# Fitting a minibinder to the ribonuclease P protein

How can a small protein grip a surface where positively charged arginines and lysines surround the nonpolar side chains of a β-sheet? That is the problem posed by this site on the ribonuclease P protein component from Chloroflexota. All structures and outcomes here are computed rather than measured, so every binding effect is a prediction.

The target sequence: MHRDLRLRKNSDFQRVRQAGKSVANQLLVLVHAANAEGQSRFGFAVGKKLGGAVERNKIKRRLREQVRLHLRANRLRGGVDVIIIARPGARGTDHNALTRALDDLIRRAGLWQGEKG

The starting 93-residue minibinder: MSKEEQKLFKKVVEKAKEEVKKNNTISVEEAEELFLKAYKELSKGKLEKYEFFSSIFKNHEGIFFGNTVEGIIEGLDMMNLIINPEELDYDPQ

Backbone model:
């Protein structure tokens, strides 16, 4: 994923968590807040109770890749900072289940920009 | 939000969970009432962040997945994880 499109600063993560709103399902939480940057930026997190470091890194990588694919296809609107958090229920889910869960939250947060692809 | 306010939020969540667990069944609305009651008690009447605490359930849509004790406990834990992220593993890259 392009570096300019990643939330990297701790202060930005804190701002989004504390001022943002979220939508959630059983697998994921998507926290979002408007930004002044023009481009949307994405951060990924996993609750430590989900599993060990290998499991947590695998899930973060899968979520990052799905967001990257949406960005390359120009499916996501700009102007929003987003944190995607994997809940314990995401452990062991297959690719399609995780993708559907992410896409559900993207829709409910109003992040789609036009045709889905 | 200050570190002290984050610690208060965690205590409010834990107290609300204790009260939720005393029920066989409970609605999200009832859980919100218990959460706000816990806030009022633990803040010792100093309600400087009342608007934040009273709006948090509506600002986290779908975090509760049912009118069950279990679903409400998980939702309360997730709300706390968002505010107090010591148990979050962020992707640093």
């Amino acid at each position: 994923m392009h570096r300019d499109l990643r939330l990297r600063k701790n202060s930005d993560f804190q701002r989004v968590r504390q001022a943002g709103k979220s939508v959630a399902n059983q697998l994921l939480v998507l926290v979002h807040a408007a930004n002044a940057e023009g481009q949307s930026r994405f951060g990924f997190a996993v609750g430590k109770k989900l599993g060990g470091a290998v499991e947590r890194n695998k899930i973060k990588r899968r979520l990052r890749e799905q967001v990257r694919l949406h960005l390359r296809a120009n499916r996501l609107r700009g102007g929003v900072d987003v944190i995607i958090i994997a809940r314990p229920g995401a452990r062991g889910t297959d690719h399609n289940a995780l993708t559907r869960a992410l896409d559900d939250l993207i829709r409910r947060a109003g992040l789609w920009q036009g045709e889905k692809g | 939000m200050s570190k002290e306010e984050q610690k208060l939020f965690k205590k409010v969540v834990e107290k609300a969970k204790e009260e939720v667990k005393k029920n066989n069944t409970i609605s999200v609305e009832e859980a919100e009432e218990l959460f706000l009651k816990a806030y009022k008690e633990l803040s010792k009447g100093k309600l400087e962040k009342y608007e934040f605490f009273s709006s948090i359930f509506k600002n986290h849509e779908g975090i509760f997945f049912g009118n069950t004790v279990e679903g409400i406990i998980e939702g309360l834990d997730m709300m706390n994880l968002i505010i107090n992220p010591e148990e979050l593993d962020y992707d640093p890259q």

Each variant is built from, and compared with, the best design so far, called the incumbent.

## G62K

What does G62K do to target engagement? Probably nothing, so the starting design remains the incumbent. In the binder's third helix, Gly62 only grazes the target around Ala24. Lysine also brushes target Ser22 and Val23, but its long side chain finds no firm partner.

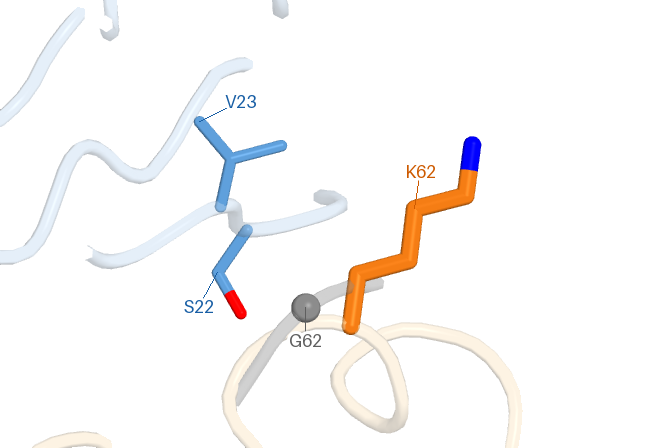
G62K near target Ser22 and Val23, with the old binder overlaid on the new pose, the old side chain gray, the new one orange and target residues blue. Each close-up shows one of several predicted models, with close polar atoms joined by dashes; the text follows the consensus of the predictions, so the two can differ.

## F65L

Will F65L let the binder engage the target more strongly? Yes, stronger engagement is predicted, and this variant becomes the incumbent. Like phenylalanine, leucine in this binder loop rests against target Gln26 and Arg87. Elsewhere, binder Asp91 gains a salt bridge to target Arg6. The smaller side chain may fit more comfortably, though its unchanged partners leave the cause unclear.

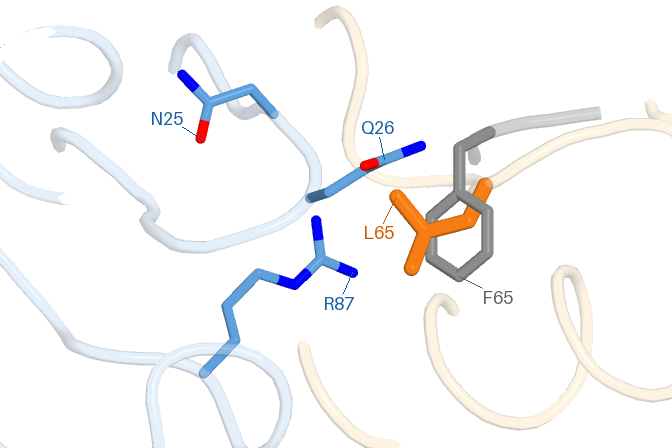
F65L beside target Asn25, Gln26 and Arg87.

## D89M

Would D89M make the binder better? Probably not; it looks worse and is dropped. Asp89, on the binder's strand, forms salt bridges with target Arg56 and Lys60. Methionine keeps the backbone hydrogen bond to target Val46 and still lies against Lys48 and Arg56, but cannot pair with a charge, which likely explains the decline. Binder Asp91 also loses its bridge to target Arg6.

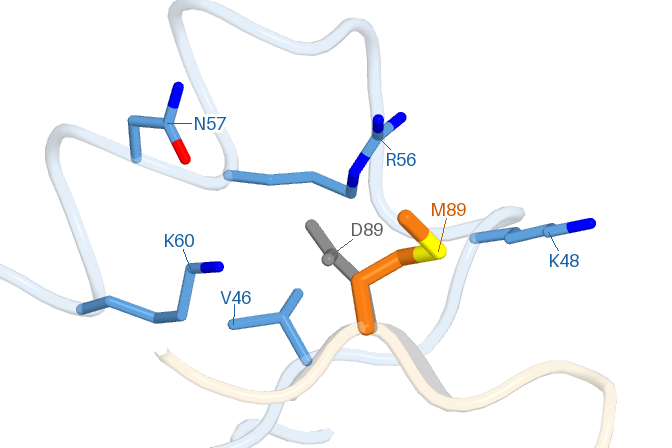
D89M among target Val46, Lys48, Arg56, Asn57 and Lys60.

## E87W

Should E87W be adopted or avoided? Avoided, since predicted binding drops sharply. Both residues make the same backbone hydrogen bond from this binder loop to target Lys48, so the contacts do not explain the loss. Trading an acid for a bulky ring may be costly near so positive a surface.

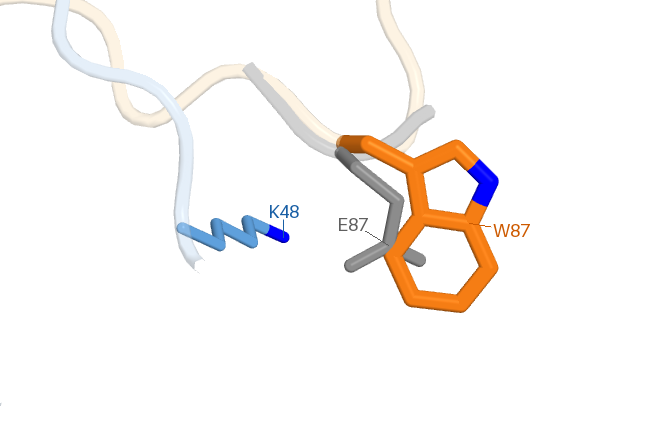
E87W next to target Lys48.

## L65M and I82V

What is the binding consequence of L65M with I82V? Modelled binding is reduced, and neither is kept. Binder Met65 touches target Asn25 and Gln26 but gives up Arg87. In the binder's fourth helix, Val82 preserves isoleucine's backbone hydrogen bond and packing with target Arg17 and adds contact with Val31. Either mutation could be responsible.

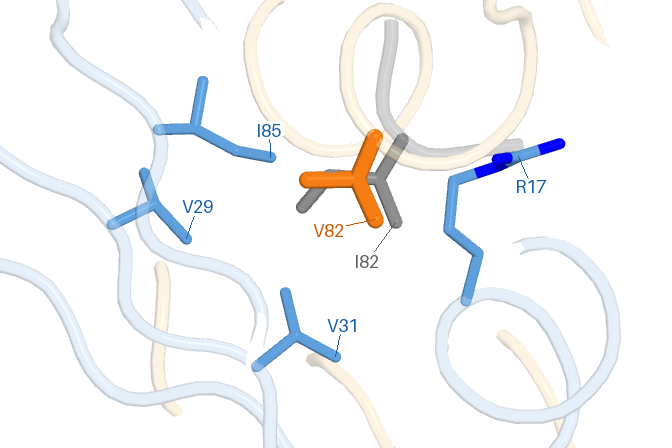
I82V with target Arg17, Val29, Val31 and Ile85.

## E61F

How does E61F affect affinity for the target? No discernible effect is predicted, and the incumbent stays. Glu61, in the binder's third helix, makes backbone hydrogen bonds with target Ser22 and Ala24, whereas phenylalanine holds no lasting contact. Those bonds appear dispensable at this position.

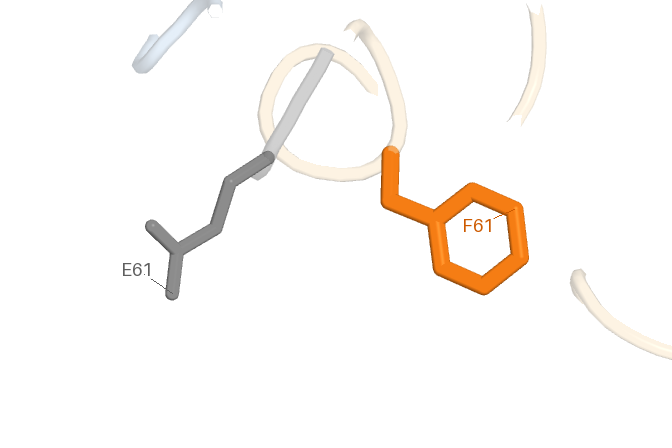
E61F with the old binder overlaid on the new pose and no target residue near enough to draw.

## Q6L and D89Y

What follows for target engagement from Q6L with D89Y? Much weaker engagement is predicted, so both are discarded. Position 6, in the binder's first helix, only skims target Gln18 before and after. Binder Tyr89 retains the backbone bond to target Val46 but forfeits the salt bridges to Arg56 and Lys60. The parallel with D89M points to the missing charge, although Q6L may contribute.

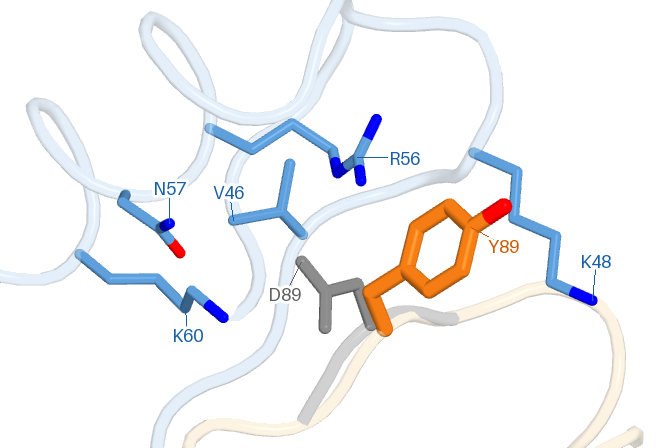
D89Y among target Val46, Lys48, Arg56, Asn57 and Lys60.

## E61Y and L88F

Will E61Y with L88F let the binder engage more strongly? No, modelled engagement is far weaker, and the incumbent stands. Binder Tyr61 loses the backbone bonds to target Ser22 and Ala24, as Phe61 does without penalty. Suspicion therefore falls on the binder's strand, where Leu88 nestles against target Ala45 and Ile85. Phenylalanine keeps both and reaches target Gly47, but its rigid ring may be too large.

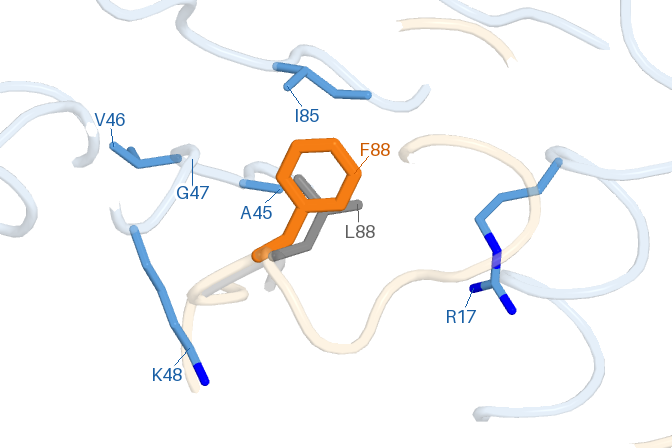
L88F with target Arg17, Ala45, Val46, Gly47, Lys48 and Ile85.

## F52K and Y90E

Would F52K with Y90E make the binder better? Probably, yes, and both pass into a new incumbent. On the binder's strand, Tyr90 hydrogen-bonds to target Arg17 and, through its backbone, to Lys60. Glutamate loses the latter bond but forms a salt bridge with Arg17, while still lying against target Phe13 and Ala45. In the binder's third helix, Phe52 grazes target Gln18, whereas lysine has no stable contact and may suit an exposed position. Neither mutation can be credited alone.

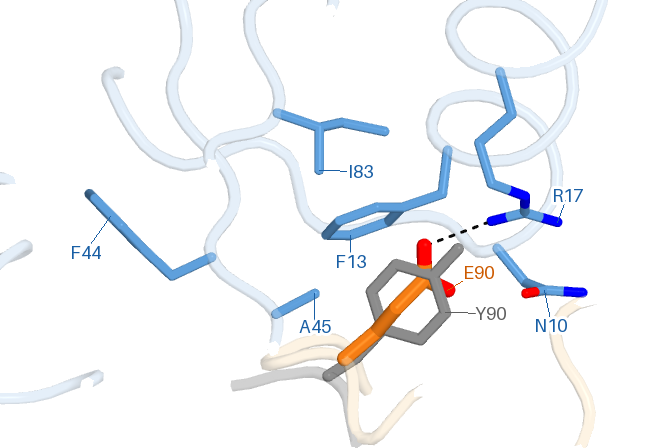
Y90E with target Asn10, Phe13, Arg17, Phe44, Ala45 and Ile83.

## I82V and E90R

Should I82V with E90R be adopted or avoided? Avoided, as computed binding falls. Binder Val82 keeps isoleucine's contacts with target Arg17. Binder Arg90 stays on target Phe13 and hydrogen-bonds to Asn10, but loses Ala45 and the Arg17 salt bridge. Repulsion between the arginines is plausible, though I82V also appears in an earlier losing pair.

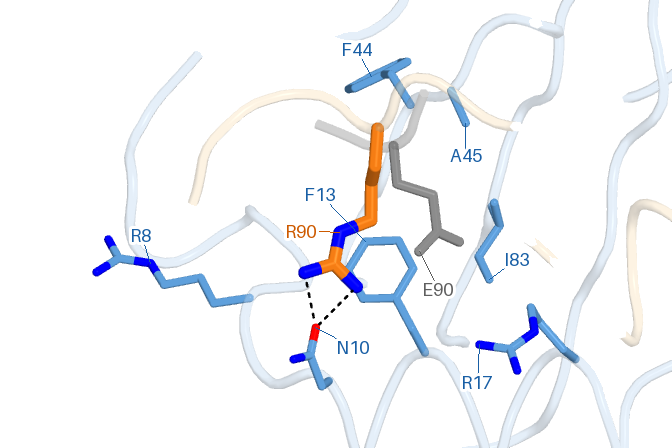
E90R with target Arg8, Asn10, Phe13, Arg17 and Ala45.

## E90M

What does E90M mean for binding? Predicted binding is essentially unaltered, so binder Glu90 stays. Methionine loses the salt bridge to target Arg17 but still packs against Phe13 and Ala45, while binder Met1 gains a backbone hydrogen bond to target Gln14. The bridge seems optional, perhaps because nonpolar packing compensates.

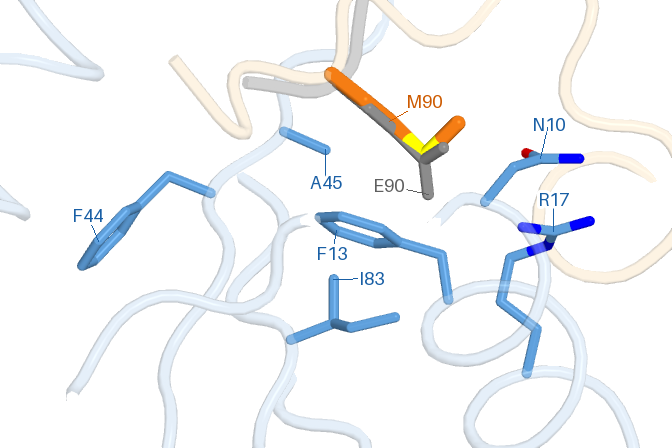
E90M with target Asn10, Phe13, Arg17, Phe44, Ala45 and Ile83.

## Q93D

What effect does Q93D have on affinity? Computed affinity hardly moves, and the mutation is not kept. Gln93, the binder's last residue, leans on target Arg8. Aspartate makes no persistent contact despite its complementary charge, possibly because the chain end is mobile.

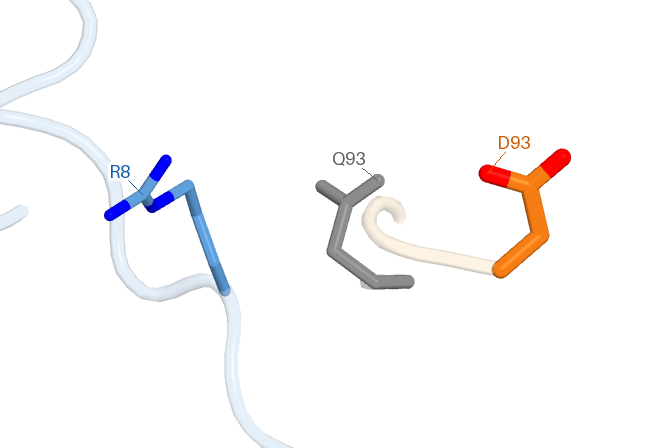
Q93D near target Arg8.

## I82A and E90R

How should target engagement respond to I82A with E90R? It is expected to weaken greatly, and the incumbent holds. Binder Arg90 again trades target Arg17 and Ala45 for Asn10, now also bonding to the backbone of Arg8. Binder Ala82 keeps its backbone bond to target Arg17 but no longer packs against it. Only position 82 separates this variant from I82V with E90R, so that lost packing probably explains the steeper fall.

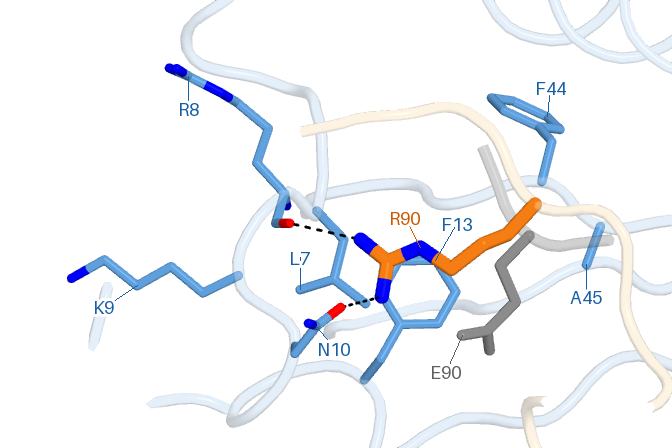
E90R with target Arg8, Asn10, Phe13, Phe44 and Ala45.

## E90Y and D91V

Will E90Y with D91V let the binder engage more strongly? No, weaker engagement is predicted, and both are dropped. Binder Tyr90 covers target Phe13 and Ala45 without the Arg17 salt bridge. In the adjoining binder loop, Asp91 has a backbone bond and packing with target Phe44, plus a salt bridge to Arg64; valine merely brushes target Phe44 and Lys60. The losses at 91 look more serious, but no variant isolates them.

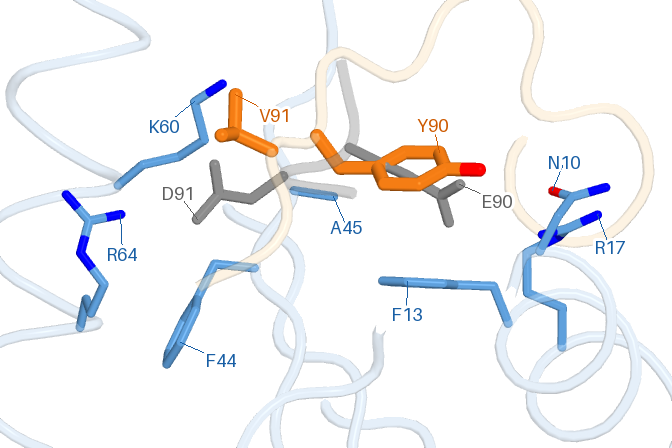
E90Y and D91V with target Phe13, Arg17, Phe44, Ala45, Lys60 and Arg64.

## P85F and L88A

Would P85F with L88A make the binder better? Probably not; it looks far worse and is set aside. In the loop before the binder's strand, Phe85 adds target Phe13 and Ala45 to proline's contact with Arg17. Binder Ala88, however, loses target Ile85 and scarcely reaches Ala45. Backbone bonds from binder Glu86 and Glu87 to target Lys48 vanish, as does the bridge from binder Glu90 to target Arg17, suggesting that the whole segment is unseated.

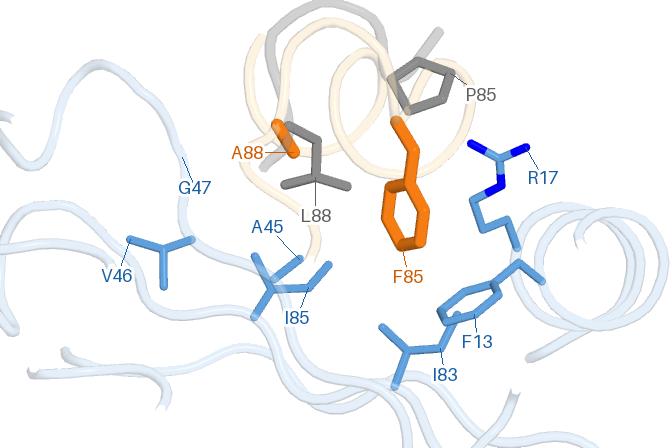
P85F and L88A with target Phe13, Arg17, Ala45, Val46 and Ile85.

## I56F and L88I

Should I56F with L88I be adopted or avoided? Avoided, because modelled binding falls steeply. In the binder's third helix, Phe56 settles against target Gln18, which isoleucine only skims. Binder Ile88 keeps target Ala45 but loses Ile85. Branching nearer the backbone may spoil the fit that leucine achieves, though I56F could share the blame.

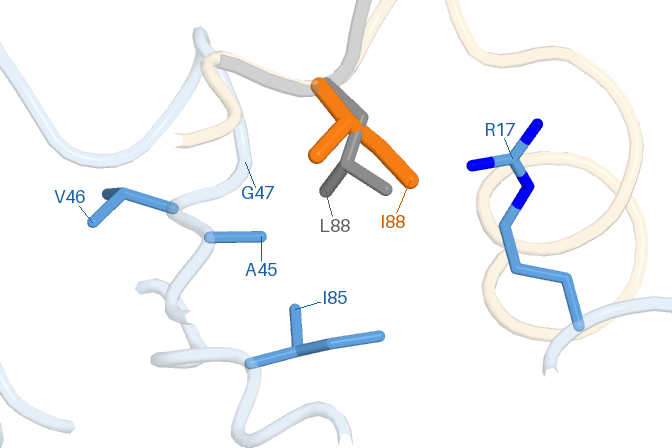
L88I with target Arg17, Ala45, Val46, Gly47 and Ile85.

## What does this target want from a binder?

The best design carries F52K, F65L and Y90E. It is predicted to be far better than the start, with a confidently modelled interface.

Its sequence: MSKEEQKLFKKVVEKAKEEVKKNNTISVEEAEELFLKAYKELSKGKLEKYEKFSSIFKNHEGIFLGNTVEGIIEGLDMMNLIINPEELDEDPQ

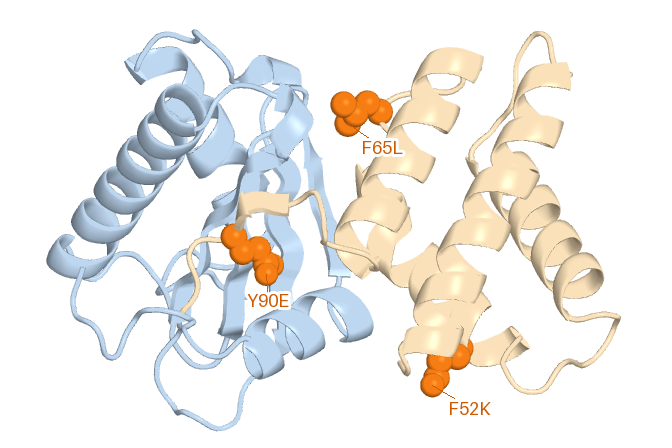
The final complex, with the target pale blue, the binder pale orange and the side chains changed from the start as orange spheres.

The predictions favor an acidic binder segment, residues 86 to 91, whose backbone hydrogen-bonds to target Phe44, Val46 and Lys48. Within it, they favor Asp89 facing target Arg56 and Lys60, probably Asp91 facing target Arg64, and glutamate over tryptophan at 87. Binder position 90 accepts glutamate or methionine against target Phe13 and Ala45.

Nonpolar fit also appears to matter, with binder Leu88 on target Ala45 and Ile85, binder Ile82 on target Arg17, and binder Leu65 by target Gln26. The single mutations at binder positions 61, 62 and 93 make little difference. The predictions argue against removing the charge at binder position 89 or shrinking 82 to alanine and, less certainly because those mutations come in pairs, against arginine at 90 or reshaping Leu88.